# Fitting a minibinder to a bacterial DUF4434 protein

A phenylalanine sits between a proline and an aspartate in a loop of our target, a bacterial DUF4434 domain-containing protein. It offers a partner both an aromatic ring to lean on and a backbone to hydrogen-bond with. We approach it with a 73-residue minibinder, which meets the site through an N-terminal loop and two helices. All structures and binding effects here are computed, not measured.

Target sequence: MRISGTFLDEITHDIPSNNWGRAEWAEDFRIMKSIGIDTVIMIRAGVGRTAVCPSQVLSEQADIFPVYEDLVELFLDLAEENEMAFFFGTYDSATRPSRERTLDQEVQLGKDFIDEVWQKYGHRSAFKGWYLTFELGKMEKHRVECLRQLGAHCKGLSPHLPNMISPYLHGRKLVDDPISLDQHCEDWNEILGVLAGAVDIVAFQDGQVDYDDLPDFLRANRELITKHGMQAWSNVESFDRDVPFDFPPLDWRKLWWKMQAAEQSGVEKLITFEFSHFMSPNSCWPAAKNLFNRYCDHLRKAGELD

Starting binder: IIFINFDQMSKETVLKLLKEMVRKLDDIIRNPGPDSPPRIPILRKNIRMAIEHIEREGYEIDPEIRRYIELYR

Backbone model:
């Protein structure tokens, strides 16, 4: 099973921008297609005051900085040209709900933006789903309810399109007090019960737990997701959390090992965060080019690349 | 994607991570390699995030941390 999807991240919140324009993105999409990527997921259209596309809603309600170009138009153009499914990542106000914005205010802003997005881009042939950008790691009732309401709103606008989330794990590489597998399963059984009907695809991030624990979490996650009538993917991270401060491209053997563990768990698709920064031969990381070369060697040995 | 979650870490862990990130940044700048260019902006961003968290939480800090805040804010 090869990686067939990737996040797109140019919002500068998660990782610094490469300052890519159309020529650089077009080349990277061509390479993605050449190795079997058929799905691209924009991680966020905006966070706080930053947005990647023009938006009247966000300009009026979130006081966003001027938007210099429409990156969503660019990604949709390239996805159409390369026969890829595009998942639209929503807006995260980056506010503390209990201090700065009520649940109702957060949800209403999200709905207004989703309505604007659907009107502007929903007709595009590559527009194939929504990515609900709020990330969740354990039971947080405010965040779970926000996801449910925004997912239901997307279902009202586009009932034939899937809604996707990519949760994280409260593993040792992220938190001081890591979650037990049992507590993780209790939390996510409740969360997925609430999200059923609003969320269709769940792709857990795989980097926060130790390698020794990862297969058990992958199997448990896949079982819980399927139990609630959802499709299970795995977000096979292509950067290294064993060096948590600068997050370099992952060692090929670790990436390969995580790909095998995810496949053995029974997930339907492997995606990654994220090709352009950590696996692309066009990355600003020299090591990403070598990871790409080792990944392509693997695909050739498996008969999945010429 | 969640790279670092300071809200789920103790004061002691956050202060230790800030020191480690600054020392690693200093080492990369003094002893650059082919991967140094992409590492520097990520470390600077993570250092800034740690400083913002420390200031937001009002942590009591030692002189070493105070110096780092002044240098990298």
């Amino acid at each position: 099973m090869r990686i067939s999807g990737t996040f797109l991240d140019e919002i500068t919140h998660d990782i610094p921008s490469n300052n890519w324009g159309r020529a650089e993105w077009a080349e990277d999409f061509r390479i993605m297609k050449s190795i079997g990527i058929d799905t691209v997921i924009m991680i966020r259209a905006g966070v706080g005051r930053t947005a990647v596309c023009p938006s009247q809603v966000l300009s009026e309600q979130a006081d966003i900085f001027p938007v210099y170009e429409d990156l969503v138009e660019l990604f949709l153009d390239l996805a159409e040209e390369n026969e890829m499914a595009f998942f639209f990542g929503t807006y995260d106000s980056a506010t503390r709900p209990s201090r700065e914005r009520t649940l109702d205010q957060e949800v209403q802003l999200g709905k207004d933006f989703i309505d604007e997005v659907w009107q502007k881009y929903g007709h595009r042939s590559a527009f194939k789903g929504w990515y609900l950008t709020f990330e969740l790691g354990k039971m947080e009732k405010h965040r779970v309810e926000c996801l449910r309401q925004l997912g239901a709103h997307c279902k009202g606008l586009s009932p034939h399109l899937p809604n996707m989330i990519s949760p994280y794990l409260h593993g040792r590489k992220l938190v001081d007090d890591p979650i037990s597998l049992d507590q993780h399963c209790e939390d996510w059984n409740e969360i997925l019960g609430v999200l059923a009907g609003a969320v269709d695809i769940v792709a857990f991030q795989d980097g926060q737990v130790d390698y020794d624990d990862l297969p058990d979490f992958l199997r448990a996650n896949r079982e819980l997701i399927t139990k609630h009538g959802m499709q299970a993917w795995s977000n096979v991270e292509s950067f290294d959390r064993d060096v948590p401060f600068d997050f370099p491209p992952l060692d090929w053997r670790k990436l390969w090992w995580k790909m095998q563990a995810a496949e053995q768990s029974g997930v339907e698709k492997l995606i990654t965060f994220e090709f352009s920064h950590f696996m692309s031969p066009n990355s600003c990381w020299p090591a990403a080019k070598n990871l790409f070369n080792r990944y392509c060697d693997h695909l050739r040995k498996a008969g999945e690349l010429d | 994607i969640i790279f670092i979650n300071f809200d789920q870490m103790s004061k002691e862990t956050v202060l230790k991570l800030l020191k480690e990130m600054v020392r690693k940044l200093d080492d990369i700048i003094r002893n650059p390699g082919p991967d140094s260019p992409p590492r520097i902006p990520i470390l600077r961003k993570n250092i800034r995030m740690a400083i913002e968290h420390i200031e937001r939480e009002g942590y009591e800090i030692d002189p070493e941390i105070r110096r780092y805040i002044e240098l990298y804010r």

## Round 1: Ile1Val

Q: Binder Ile1 rests against target Gln205, Glu237, Phe239 and Phe273, with a backbone hydrogen bond to Glu135. Is Ile1Val predicted to weaken or strengthen the grip?

A: Neither, it is essentially unchanged, and Ile1 stays. Valine loses only the contact with target Glu237, so the extra carbon appears dispensable.

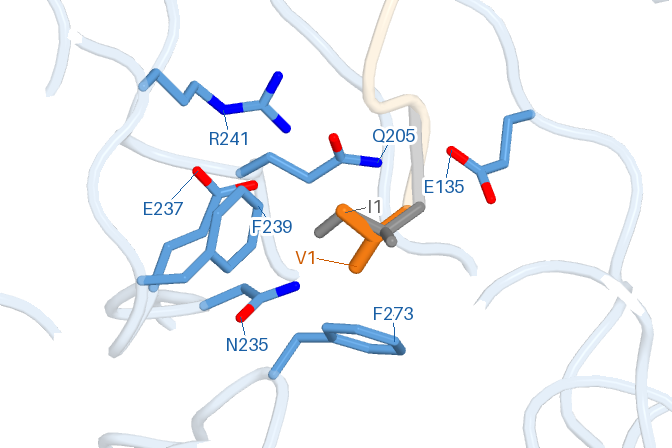
Ile1Val near target Glu135, Gln205, Phe239 and Phe273, with the old side chain gray, the new one orange and target residues blue. These views use one predicted model apiece and draw its polar contacts as dashes; the discussion ignores those that don't recur across predictions.

## Round 2: Asp35Asn and Arg39Tyr

Q: Binder Asp35 and Arg39 touch target Trp285, and the arginine forms a salt bridge with target Asp246. Do Asp35Asn and Arg39Tyr do anything to predicted binding?

A: Yes, they weaken it greatly and are dropped. The variant cannot be placed reliably. Losing the salt bridge is a plausible cause, though neither mutation is tested alone.

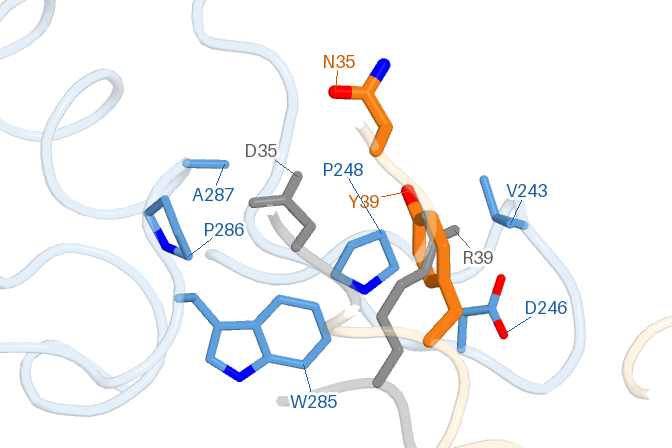
Asp35Asn and Arg39Tyr near target Asp246 and Trp285.

## Round 3: Leu43Phe

Q: Binder Leu43, in the second helix, lies against target Asp246. Is modelled binding preserved with Leu43Phe?

A: Yes, essentially preserved, so leucine remains. The ring also reaches target Phe245, while binder Ile42 loses touch with target Asp246. There seems to be room for a larger hydrophobic group, but no reward.

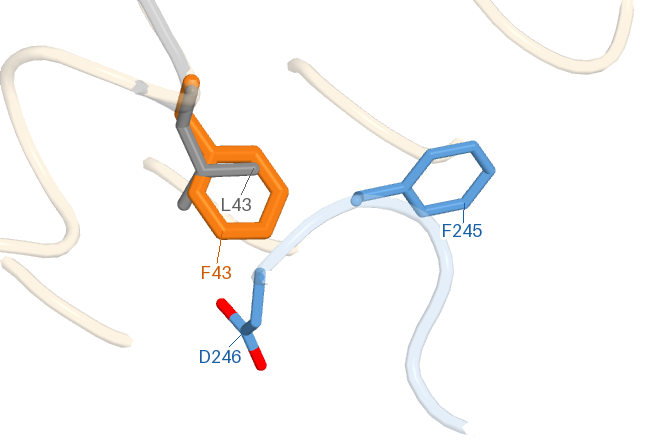
Leu43Phe beside target Phe245 and Asp246.

## Round 4: Phe3Leu and Gln8Ile

Q: Binder Phe3 nestles among target Asp14, Ile15, Phe239, Phe247 and Phe273; binder Gln8 touches target His170 and Val175. True or false: Phe3Leu with Gln8Ile would outperform the best design so far.

A: False, it is predicted to underperform and is set aside. Without a trustworthy pose, contacts cannot tell us which mutation is responsible.

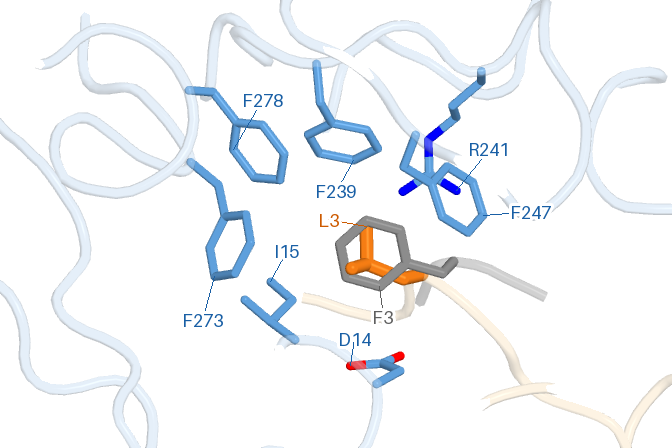
Phe3Leu among target Phe239, Phe247 and Phe273.

## Round 5: Leu17Asp

Q: Binder Leu17, in the first helix, leans on target Phe245. Does Leu17Asp make the binder less effective in the prediction?

A: No, far more effective, and we keep it. Aspartate still touches target Phe245. Binder Met9 now meets target Asp176, and binder Lys24 hydrogen-bonds to the backbone of target Pro244. A carboxylate is no obvious partner for a phenyl ring, so the benefit may be indirect, with the smaller residue letting the helix settle differently.

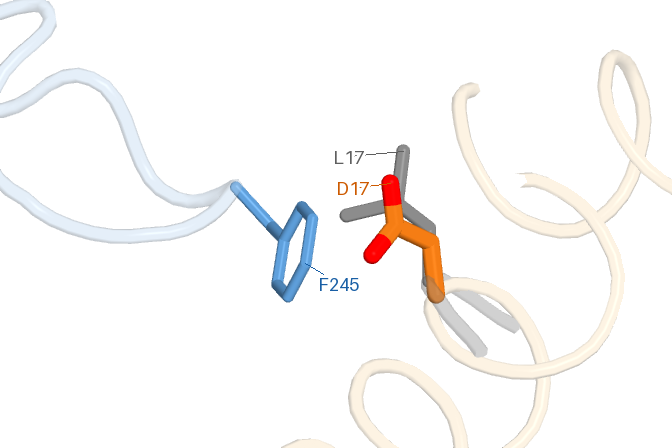
Leu17Asp beside target Phe245.

## Round 6: Phe3Leu and Pro41Ser

Q: Binder Phe3 now contacts target Asp14, Phe239, Phe247 and Phe273; binder Pro41 touches target Pro16. Do Phe3Leu and Pro41Ser loosen or tighten the computed grip?

A: They tighten it, and both are carried forward. Leucine keeps target Phe239, Phe247 and a backbone hydrogen bond to Arg241, while serine keeps Pro16. Binder Ile1 gains target Phe7, and binder Lys45 gains target Pro16. Removing a proline may relax the second helix, but we cannot divide the credit.

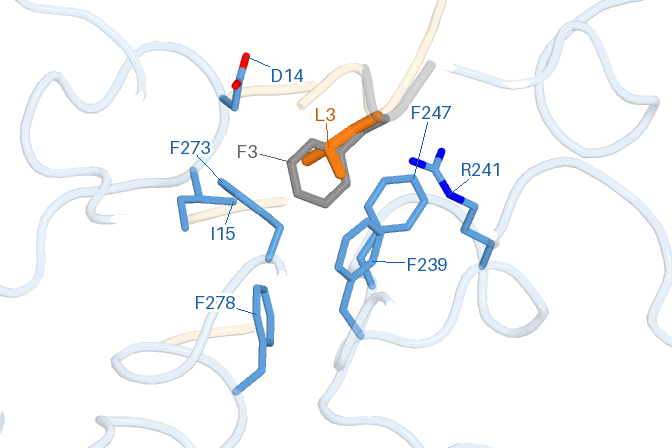
Phe3Leu with target Phe239, Arg241 and Phe247.

## Round 7: Ile2Thr

Q: Binder Ile2 lies against target Tyr168 and Leu174, with backbone hydrogen bonds to Glu135 and Arg241. Does Ile2Thr affect expected binding at all?

A: Yes, it weakens it, so Ile2 stays. Threonine retains those contacts and adds a hydrogen bond to target Glu135, while binder Glu57 gains a salt bridge with target Arg99. However, binder Gln8 loses its backbone bond to target Asp176. The new polar contacts may not repay the cost of putting a hydroxyl beside hydrophobic neighbors.

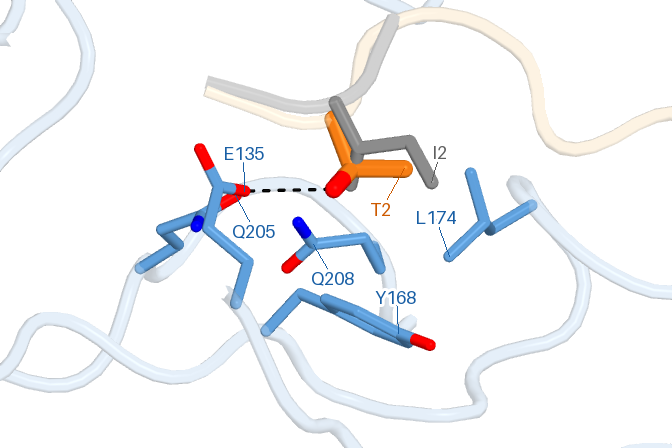
Ile2Thr near target Glu135, Tyr168 and Leu174.

## Round 8: Asn46Tyr

Q: Binder Asn46 hydrogen-bonds to the backbone of target Phe245. Does predicted binding hold up with Asn46Tyr?

A: No, it falls sharply, and asparagine stays. No dependable pose emerges. Tyrosine is probably too long to reproduce the short amide's hydrogen bond.

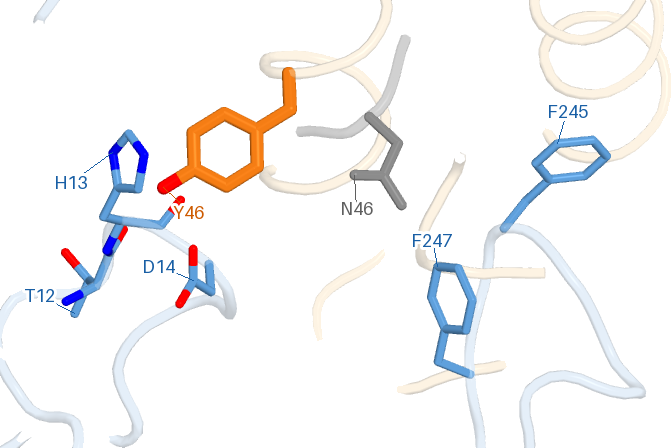
Asn46Tyr laid onto the earlier design's pose, near target His13, Phe245 and Phe247.

## Round 9: Ile4Val

Q: Binder Ile4 rests on target Phe247. True or false: Ile4Val would beat the best design so far.

A: False, its computed binding is weaker, and it is dropped. Valine still touches target Phe247, and binder Ile42 and Arg56 gain target Trp285 and Arg96, respectively. But binder Ile1 loses a backbone bond to target Asp14, and binder Lys45 leaves target Pro16. The shorter side chain may shift how the loop sits.

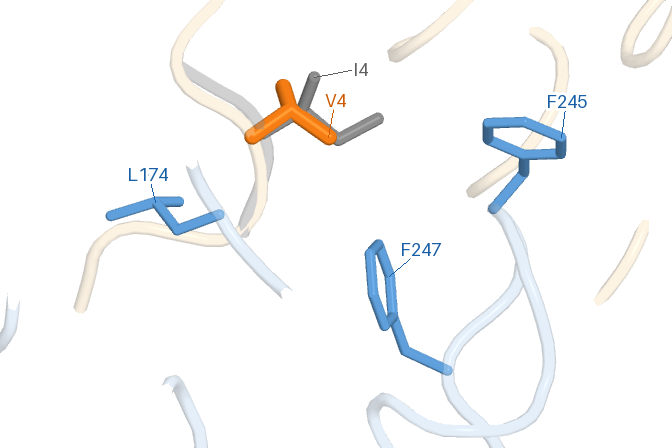
Ile4Val near target Leu174, Phe245 and Phe247.

## Round 10: Leu43Gln

Q: Binder Leu43 now touches target Phe245 and Asp246. Is Leu43Gln expected to render the binder less effective?

A: Yes, far less, and leucine is retained. The variant has no reliable placement. Since phenylalanine is tolerated here and polar glutamine is not, hydrophobic character probably matters more than exact shape.

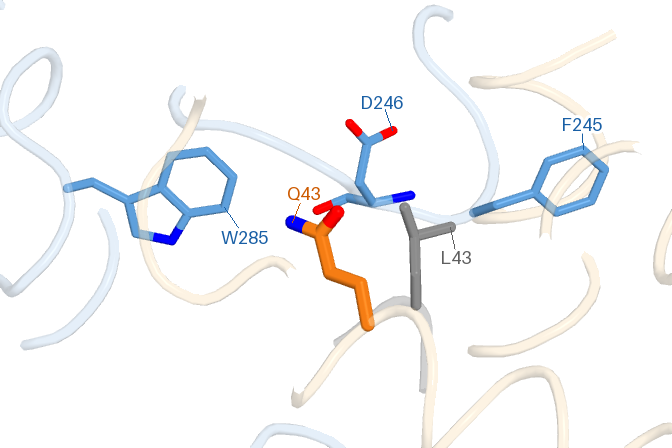
Leu43Gln superimposed on the earlier design's pose, near target Phe245, Asp246 and Trp285.

## Round 11: Thr13Asp and Arg56Trp

Q: Binder Thr13 hydrogen-bonds to target Asp176, while binder Arg56 only grazes target Arg96. Do Thr13Asp and Arg56Trp weaken or strengthen the modelled grip?

A: They weaken it severely, and neither is kept. The pose is uncertain. Replacing a hydrogen-bond donor with a negative charge beside target Asp176 likely causes repulsion, although the tryptophan may contribute too.

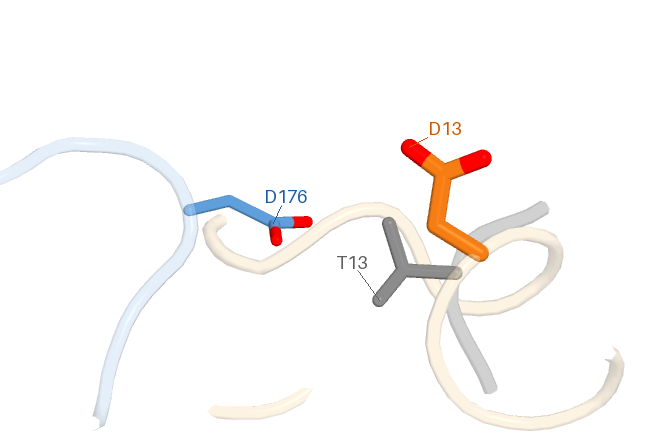
Thr13Asp laid onto the earlier design's pose, beside target Asp176.

## Round 12: Pro34Trp and Pro38Trp

Q: Binder Pro34 just brushes target Pro286; binder Pro38 sits against target Cys284 and Trp285. Do Pro34Trp and Pro38Trp make any difference to computed binding?

A: Yes, they weaken it greatly, so both prolines stay. Binder Trp34 touches target Trp285 and Pro286, and binder Trp38 adds target Pro16 and Phe278. Yet binder Arg39 loses its packing against target Asp246 and Trp285, and binder Ile1 its backbone bond to target Asp14. The bulky rings may displace more useful interactions than they create.

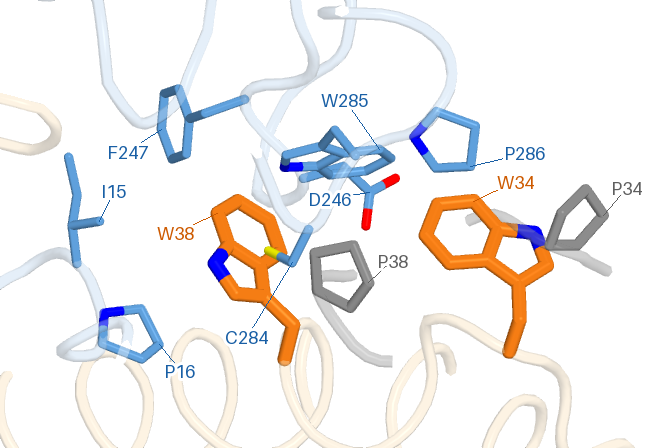
Pro34Trp and Pro38Trp near target Pro16, Cys284, Trp285 and Pro286.

## Round 13: Lys24Arg and Ile42Val

Q: Binder Lys24 bonds to the backbone of target Pro244 and forms a salt bridge with Asp246; binder Ile42 touches target Pro16 and Asp246. Is predicted binding preserved with Lys24Arg and Ile42Val?

A: No, it is reduced, and both are discarded. Valine keeps the same partners, but arginine merely skims target Val243 and Pro244. Losing lysine's polar bonds could explain the decline, though valine may share the blame.

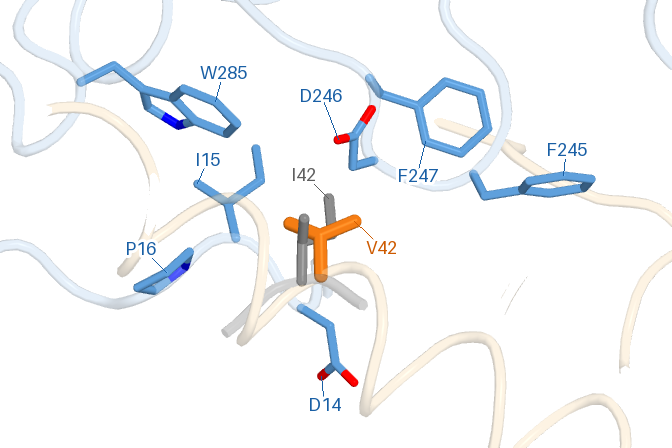
Ile42Val near target Ile15, Pro16 and Asp246.

## Round 14: Gln8Trp and Asn46Ile

Q: Binder Gln8 touches target His170 and Val175 and pairs backbones with Asp176; binder Asn46 bonds to the backbone of target Phe245. True or false: Gln8Trp with Asn46Ile would outdo the best design so far.

A: False, it is expected to bind less well and is not kept. Tryptophan adds target Tyr168 and Leu174, while isoleucine trades the hydrogen bond for contact with target Phe247. Binder Ile1 also loses target Phe7, Asp14 and Ile43. Extra packing apparently fails to cover these losses, though neither mutation is isolated.

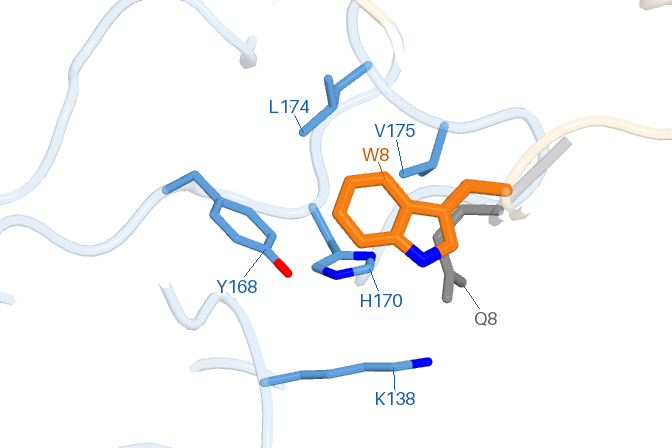
Gln8Trp near target Tyr168, His170, Leu174 and Val175.

## Round 15: Leu3Phe and Asp17Leu

Q: Binder Leu3 contacts target Phe239 and Phe247, and binder Asp17 contacts target Phe245. Are Leu3Phe and Asp17Leu predicted to make the binder less effective?

A: Yes, much less, and both are rejected. Phenylalanine adds target Asp14, Ile15 and Phe273, and leucine keeps Phe245, but binder Ile1 and Lys45 lose target Phe7 and Pro16, respectively. This variant is the starting design plus Pro41Ser, so serine alone seems insufficient to explain the gains.

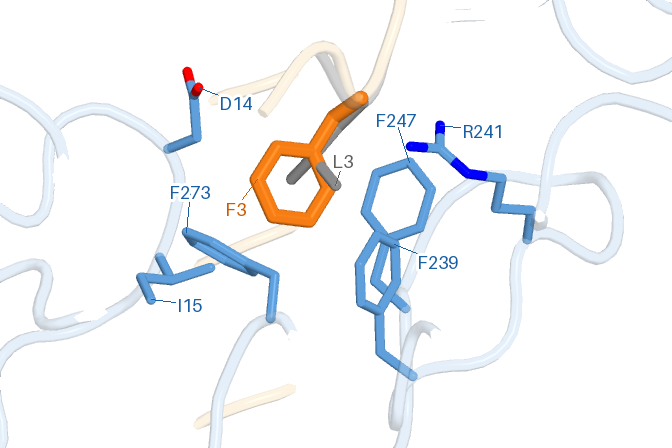
Leu3Phe among target Asp14, Ile15, Phe239, Phe247 and Phe273.

## What this target wants

The best design overall carries Phe3Leu, Leu17Asp and Pro41Ser. It is predicted to bind far better than the start, with a confidently modelled interface.

Final binder: IILINFDQMSKETVLKDLKEMVRKLDDIIRNPGPDSPPRISILRKNIRMAIEHIEREGYEIDPEIRRYIELYR

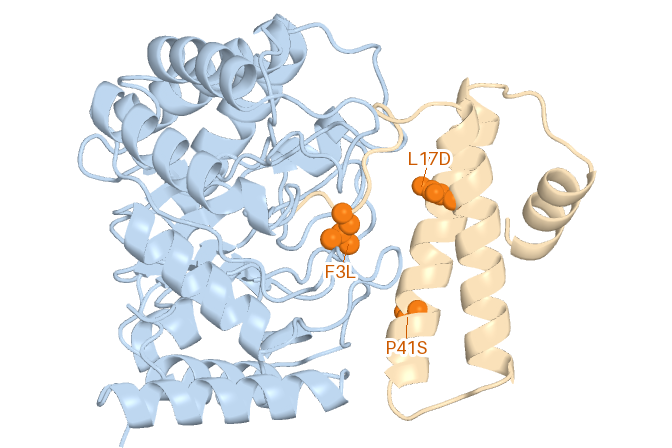
The final complex, with the target pale blue, the binder pale orange and side chains that differ from the start as orange spheres.

The predictions favor aliphatic side chains at binder positions 1 to 4, lying against target Tyr168, Phe239, Phe247 and Phe273, with backbone bonds to Glu135 and Arg241. Valine is tolerated at binder position 1, but isoleucine is preferred at 2 and 4.

Around target Phe245 and Asp246, they favor binder Asp17, the clearest single gain, and a hydrophobic residue at 43. Binder Asn46 and, on evidence from paired mutations, Lys24 and Arg39 appear to supply well-matched polar partners. Paired mutations also suggest keeping the binder's Thr13 as a donor to target Asp176, and its Ser41 together with Leu3.

The predictions disfavor polar replacements at binder positions 2 and 43, tryptophans at 34 and 38 together, and probably a negative charge facing target Asp176. They give little reward for extra contacts when established hydrogen bonds are lost in exchange.